# Fitting a nanobody to archaeal Endonuclease III

An arginine stood out on the helical face of this target, an archaeal Endonuclease III, with the starting nanobody's CDR2 loop gathered around it. Every structure and binding outcome here was computed, and nothing was measured.

Target: MSDADGGSYTLVVDLAEDATLSAGALGECHLPAGTYAYTGSALGSGGFSRVDRHRRTARGDHDVRHWHVDYLLGHPAARIDRVVRSRGVDVECAVARRLPDGPIDGFGASDCGCPSHLAGGEALDDLADRAVAAHEAAVAETDDPDATVDVVAGSGE

Starting binder: EVQLVESGGGLVQPGGSLRLSCAASGYTYNINLMGWYRQAPGKGREFVAAITRGGSTVYADSVKGRFTISRDNSKNTVYLQMNSLRAEDTAVYYCAAQTLSRSLTRYWGQGTQVTVSS

Predicted complex (target, then binder):
């Protein structure tokens, strides 16, 4: 089970201070300090290497801003605390709908019916646990007996 | 080590109710997520519901609106209130407890039988 296998993921992000983001077409968005959970997919040929790109953005080692989440992660007060992964399955939307509402409508959700893929409003450990439960519930509803849920470090080091 | 002790299973008519309990003991300090899974004959084990230490809940779609999970953190005990029971809810129900760790350590109970029949 390598990072190249891919699947779905949730980044659990700690934002240490209030931030105002210029998130492309969403315009200017204000995020209070707190904990956020961003859910995405990594189903392309590079698999979970997309999570490594997120880590580089969060530590200031990547300055391309392509996705809405890049603007959050690129903020100097933002860090990835941990990553919840569902290997081998596309459960991004199923996970997102099981997480709390977030502050920004449409964040990361351009091609689905979800209101947002950025959740917030809960304490760090509780939001992380809810993300684990959401991934477990979503995986349980697939027909893939090999799909698994794991948690990895935010730093990847 | 963590031990989980389940109770509350039994035989009930369709439309009836049961309440399951699961108490955790031992090294419970790092247990954060608790929940229930079930396994019907000839099927794999499936997720039912989970609750965080802070009280956030997640449900399988098949039980949402009928089952309610709750917990008492002071007793390390999780409860599953099962209402409007149907024949397809017949299964062995397993309590699960998980640490919030990089390796997702999970502990299981022995299971309790729930049978829904007319």
């Amino acid at each position: 089970m390598s990072d190249a296998d891919g699947g779905s993921y949730t980044l659990v992000v700690d934002l240490a201070e209030d931030a105002t983001l210029s998130a492309g077409a969403l315009g200017e968005c204000h995020l209070p300090a707190g904990t956020y959970a961003y859910t995405g997919s990594a189903l392309g040929s590079g698999g979970f290497s997309r999570v490594d790109r997120h880590r580089r953005t969060a530590r200031g080692d990547h300055d391309v801003r392509h996705w809405h989440v890049d603007y959050l992660l690129g903020h100097p007060a933002a860090r990835i605390d941990r990553v919840v992964r569902s290997r081998g399955v596309d459960v991004e939307c199923a996970v997102a709908r099981r997480l709390p509402d977030g502050p920004i409508d449409g964040f990361g959700a351009s091609d689905c019916g979800c209101p947002s893929h950025l959740a917030g409003g809960e304490a760090l450990d509780d939001l992380a646990d809810r993300a684990v439960a959401a991934h477990e519930a979503a995986v349980a509803e697939t027909d893939d007996p090999d799909a698994t849920v794991d948690v990895v470090a935010g730093s990847g080091e | 080590e963590v031990q989980l002790v389940e109770s509350g299973g039994g035989l009930v008519q369709p439309g009836g109710s049961l309440r399951l309990s699961c108490a955790a003991s031992g090294y419970t300090y790092n247990i954060n997520l608790m929940g229930w899974y079930r396994q019907a004959p000839g099927k794999g084990r499936e997720f039912v519901a989970a609750i965080t230490r802070g009280g956030s809940t997640v449900y399988a779609d098949s039980v949402k609106g009928r089952f309610t999970i709750s917990r008492d953190n002071s007793k390390n005990t999780v409860y599953l209130q099962m209402n409007s029971l149907r024949a397809e809810d017949t299964a062995v129900y397993y309590c699960a407890a998980q640490t919030l760790s990089r390796s997702l350590t999970r502990y299981w109970g022995q299971g309790t039988q729930v049978t829904v029949s007319s």

Numbering is sequential along each chain and follows no antibody scheme. The arginine was target Arg130; below, residues belong to the binder unless marked as the target's.

## Design 1

Following serine 56 to threonine, the predicted complex was far less stable. In CDR2, Ser56 had hydrogen-bonded to target Glu122 and Arg130, while the variant had no reliable pose. Threonine keeps the hydroxyl, so I suspect its extra methyl crowded the site.

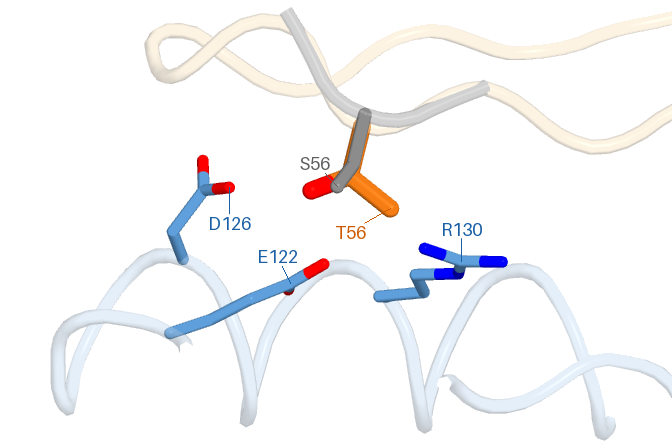
Serine 56 (gray) to threonine (orange), overlaid on the earlier pose, with target Glu122, Asp126 and Arg130 (blue). In every panel, a dashed line is a polar contact in that particular model; the discussion ignores those that don't recur across predictions.

## Design 2

Here's my read on serine 56 to asparagine: a large loss in predicted affinity. The binder could not be placed confidently. Asparagine can also hydrogen-bond, which again suggested limited room beside target Arg130. The starting binder remained the incumbent, the best design so far and the base for the next.

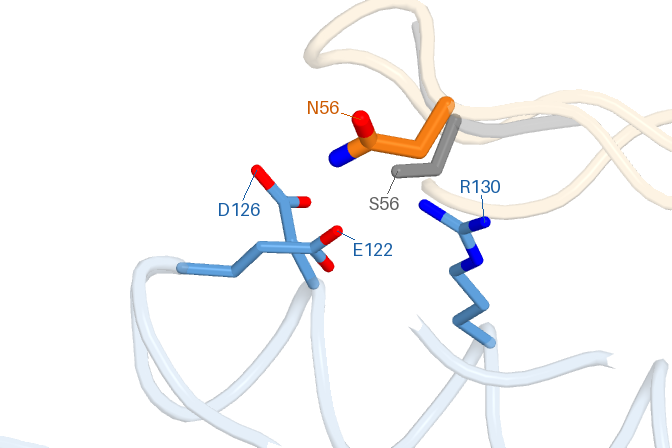
Serine 56 to asparagine, with target Glu122, Asp126 and Arg130.

## Design 3

Bearing leucine 33 to methionine, serine 56 to alanine and leucine 100 to arginine, the binder was predicted to bind more strongly, and became the incumbent. Met33 in CDR1 reached target Asp129 as well as Ala133. Ala56 gave up serine's hydrogen bonds but still rested against target Arg130. Arg100 in CDR3 lost leucine's contacts with target Arg82, Asp125 and Asp129.

Elsewhere, Gln98 gained a hydrogen bond to target Asp129, and Thr52 lost one to target Asp126. This mixed exchange did not clearly explain the gain.

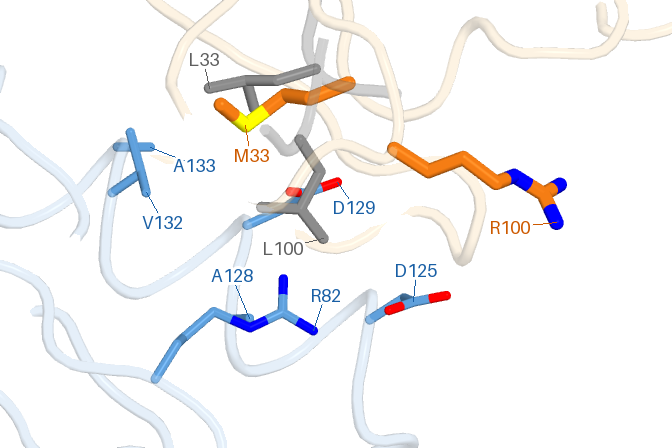
Leucine 33 to methionine and leucine 100 to arginine, with target Arg82, Asp125, Asp129 and Ala133.

## Design 4

Asparagine 32 to arginine, arginine 102 to lysine and leucine 104 to phenylalanine yielded a much looser predicted binder. No convincing pose emerged. Asn32 had hydrogen-bonded to target Asp129, and Leu104 had nestled among target Val132, Val149 and Val151. Either spot may have resisted extra bulk.

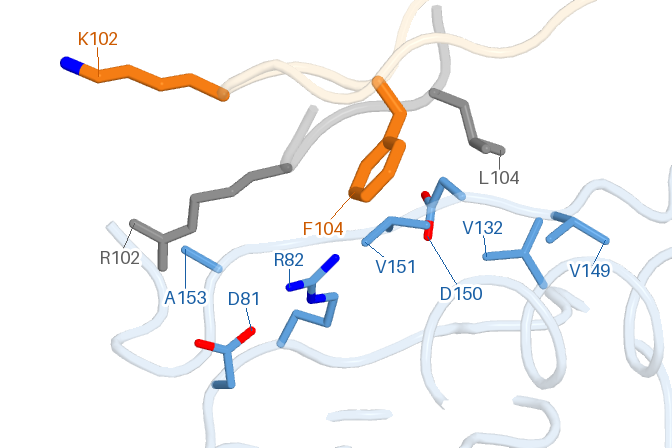
Leucine 104 to phenylalanine and arginine 102 to lysine, with target Asp81, Val132, Val149 and Val151.

## Design 5

My guess from the models is that threonine 28 to isoleucine, methionine 33 to leucine and glycine 54 to leucine strengthened binding. Ile28 made no lasting contact, and Leu33 lay against target Asp129 and Val132. Leu54 kept the backbone hydrogen bond to target Asp126 and added packing there, while Thr52 and the Arg53 backbone gained bonds to that aspartate.

This firmer CDR2 grip plausibly outweighed contacts lost by Asn32 and Leu104. All three substitutions were carried forward.

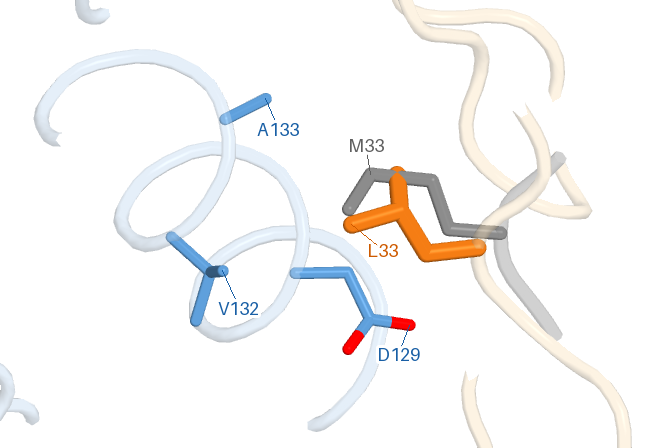
Methionine 33 to leucine, with target Asp129, Val132 and Ala133.

## Design 6

Compared with the incumbent, the binder carrying leucine 33 to tyrosine, leucine 54 to glycine and tyrosine 59 to glycine showed a steep loss of computed affinity. Its placement was uncertain. Tyrosine may have been too large beside target Asp129 and Val132, and Gly54 had no side chain to lay against target Asp126.

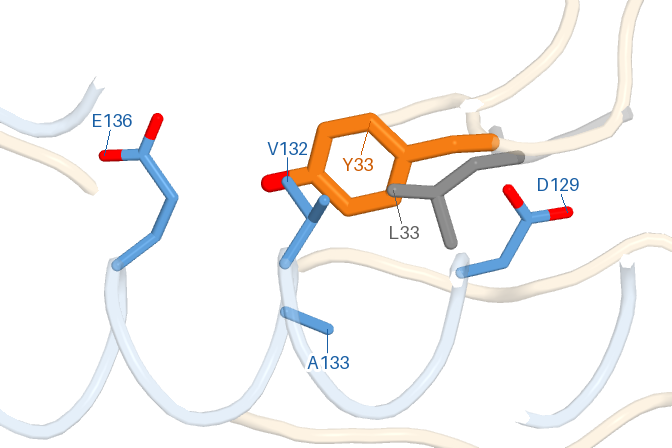
Leucine 33 to tyrosine, with target Asp129, Val132, Ala133 and Glu136.

## Design 7

Following arginine 100 to leucine, the modelled complex was much less stable. In the incumbent, Arg100 had formed a salt bridge with target Asp125, which leucine cannot make, and the variant found no dependable pose. Since the starting binder had accommodated leucine, any need for the charge probably depended on the surrounding residues.

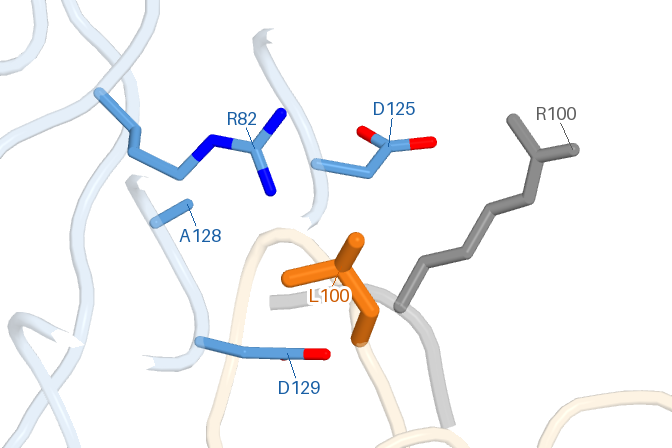
Arginine 100 to leucine, with target Arg82, Asp125, Ala128 and Asp129.

## Design 8

My read on leucine 104 to glycine: a severe drop in expected affinity. Leu104 had leaned on target Val151, and without it the binding geometry was unresolved. Glycine likely both removed hydrophobic contact and loosened CDR3.

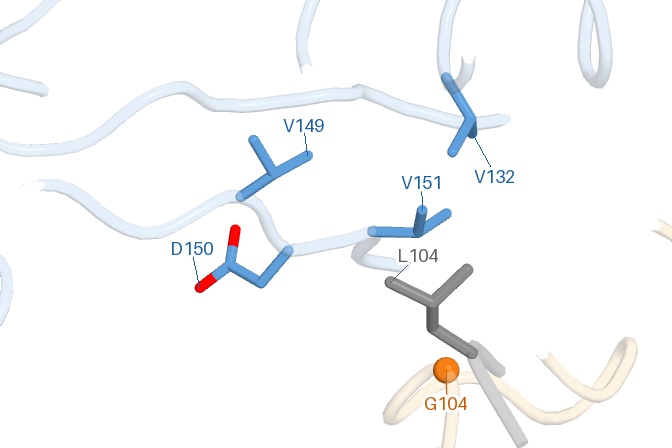
Leucine 104 to glycine, with target Val132, Val149 and Val151.

## Design 9

Bearing leucine 54 to lysine, alanine 56 to serine and arginine 102 to proline, the binder was predicted to bind far less strongly. No trustworthy pose remained. Arg102 had paired with target Asp81, despite repulsive neighbours in target Arg79 and Arg82. Proline removed that charge and may have distorted the loop, though the CDR2 changes could share the blame.

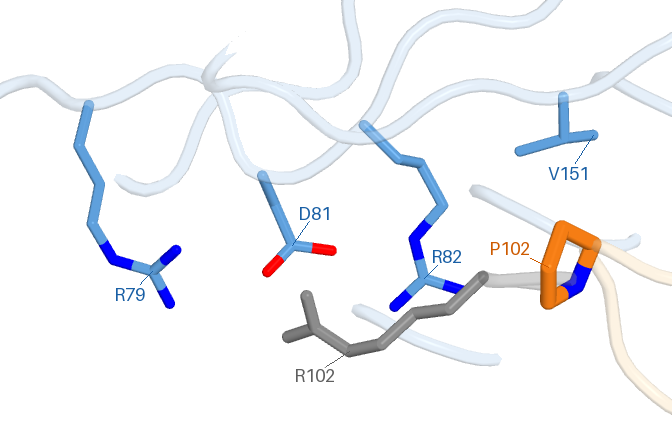
Arginine 102 to proline, with target Arg79, Asp81 and Arg82.

## Design 10

Leucine 54 to isoleucine, tyrosine 59 to lysine and arginine 100 to serine gave a much looser binder in the models. Ile54, Thr52 and Arg53 all let go of target Asp126, and Lys59 found no steady partner. Ser100 lost the salt bridge to target Asp125 and only grazed target Asp129. Releasing these aspartates probably drove the decline.

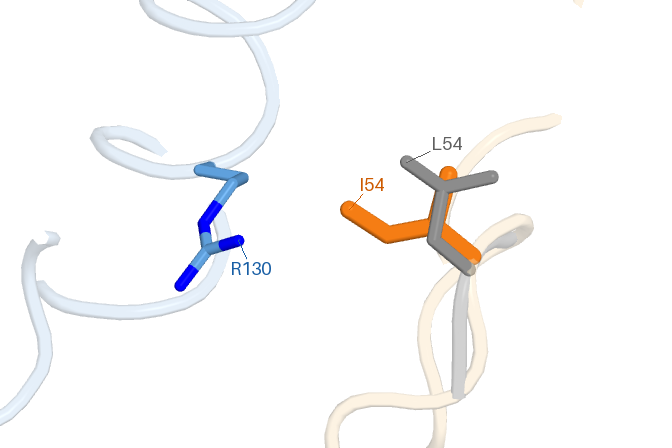
Leucine 54 to isoleucine, with the old binder overlaid on the new pose beside target Arg130.

## Design 11

I'd expect that leucine 33 to arginine, tyrosine 59 to isoleucine and arginine 102 to tyrosine greatly weakened binding. With no credible pose, I can only infer why: Arg33 put a long, charged chain where leucine had met target Val132, and Tyr102 could not form the salt bridge to target Asp81.

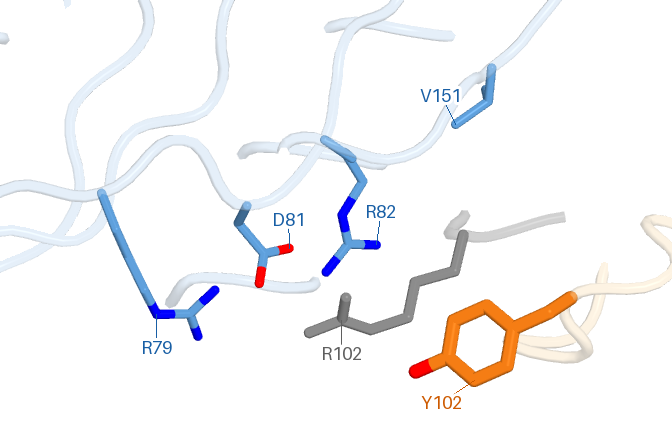
Arginine 102 to tyrosine, overlaid on the earlier pose, with target Arg79, Asp81 and Arg82.

## Design 12

Against the incumbent, the binder carrying leucine 33 to methionine, alanine 56 to valine and tyrosine 59 to arginine showed a large predicted loss of affinity. It could not be positioned reliably. Methionine had been tolerated earlier, so I suspect Arg59 or Val56, which brought a threonine-like branch to the spot beside target Arg130.

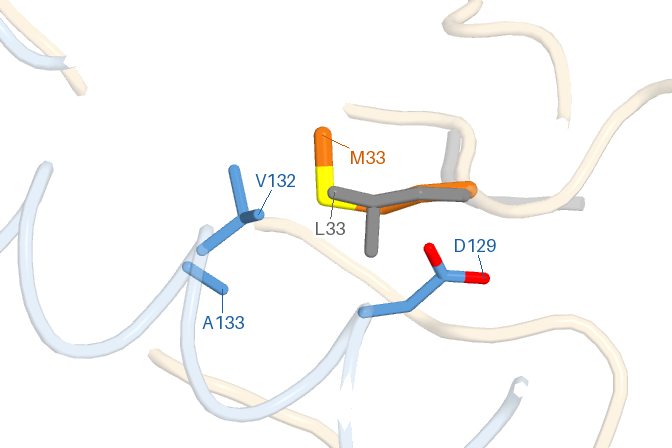
Leucine 33 to methionine, overlaid on the earlier pose, with target Asp129, Val132 and Ala133.

## Design 13

Following isoleucine 28 to threonine, valine 58 to asparagine and serine 101 to glycine, the computed complex was far less stable. No clear pose formed. Val58 had covered target Ala133, a nonpolar contact probably ill suited to asparagine, and glycine lacked the hydroxyl of Ser101, which had hydrogen-bonded to target Arg82.

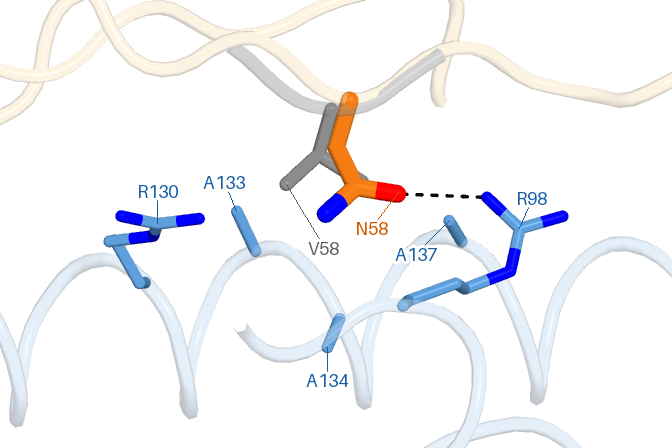
Valine 58 to asparagine, with target Arg98, Arg130 and Ala133.

## Design 14

Here's my read on glutamine 98 to phenylalanine: a gain in predicted affinity, and a new incumbent. Gln98 had only brushed target Val132, and Phe98 only brushed target Glu136, so the benefit looked indirect, perhaps through reshaping CDR3.

Tyr37 gained a hydrogen bond to target Glu136, Arg106 gained one to the backbone of target Val149, and Leu104 returned to target Val132. Arg102 moved clear of target Arg82, although Arg53 lost its bond to target Asp126.

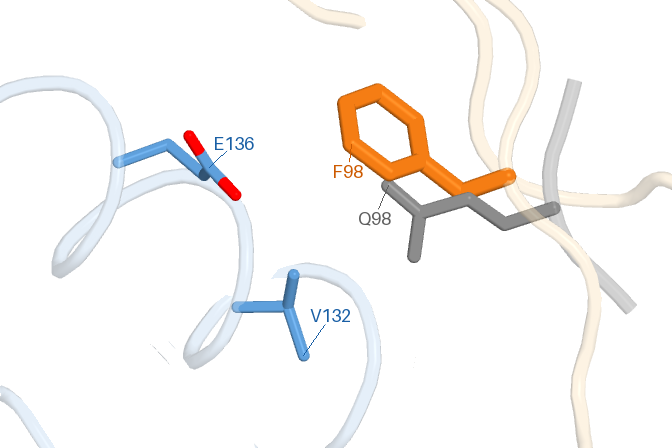
Glutamine 98 to phenylalanine, with target Val132 and Glu136.

## Design 15

Bearing tyrosine 59 to phenylalanine, arginine 100 to leucine and serine 103 to glycine, the binder was predicted to bind more strongly, and all three were kept. Positions 59 and 103 stayed at the fringe of the interface. Arg100 had by then merely rested against target Asp125, whereas Leu100 settled onto the nonpolar target Ala128, Val132 and Val151. Asp61 also regained a salt bridge with target Arg97.

The same leucine had fared badly in design 7. Phe98 or the flexible Gly103 may have let it reach this patch, but no variant isolated the cause.

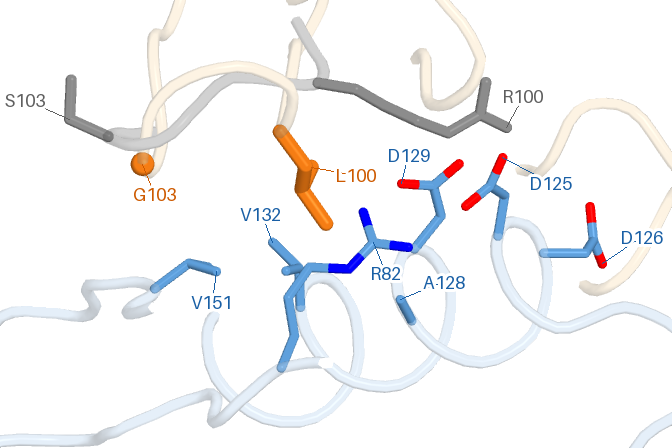
Arginine 100 to leucine and serine 103 to glycine, with target Asp125, Ala128, Val132 and Val151.

## What the predictions favored

Design 15 was the best overall, with a confidently modelled interface and far better predicted binding than the start.

Final binder: EVQLVESGGGLVQPGGSLRLSCAASGYIYNINLMGWYRQAPGKGREFVAAITRLGATVFADSVKGRFTISRDNSKNTVYLQMNSLRAEDTAVYYCAAFTLSRGLTRYWGQGTQVTVSS

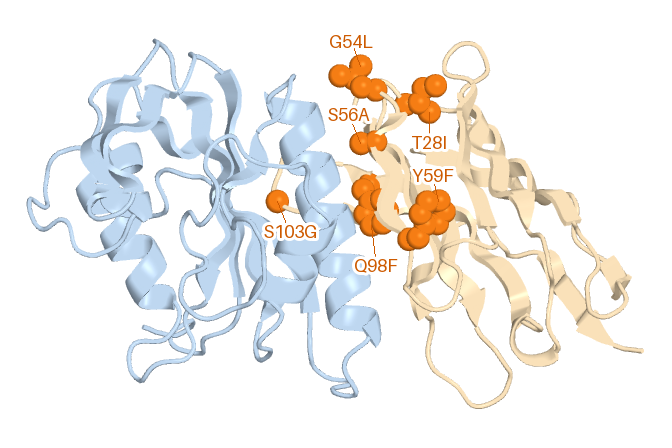
The final complex, with the target pale blue, the binder pale orange and side chains that differ from the start as orange spheres.

The predictions favored aliphatic side chains around target Val132: leucine at 33 and 104, and at 100 in the final loop context, alongside phenylalanine at 98. In CDR2 they favored Thr52 and Leu54 holding target Asp126, a tiny residue at 56 beside target Arg130, and nonpolar Val58 over target Ala133. Phe47 covered target Ala137, while polar partners completed the interface: Tyr37 and Arg106 for target Glu136, and Asp61 for target Arg97 and Arg98.

They disfavored threonine or asparagine at 56 and glycine at 104. Tyrosine or arginine at 33, phenylalanine at 104 and replacements for Leu54 or Arg102 also looked risky, though these were only tried in combination.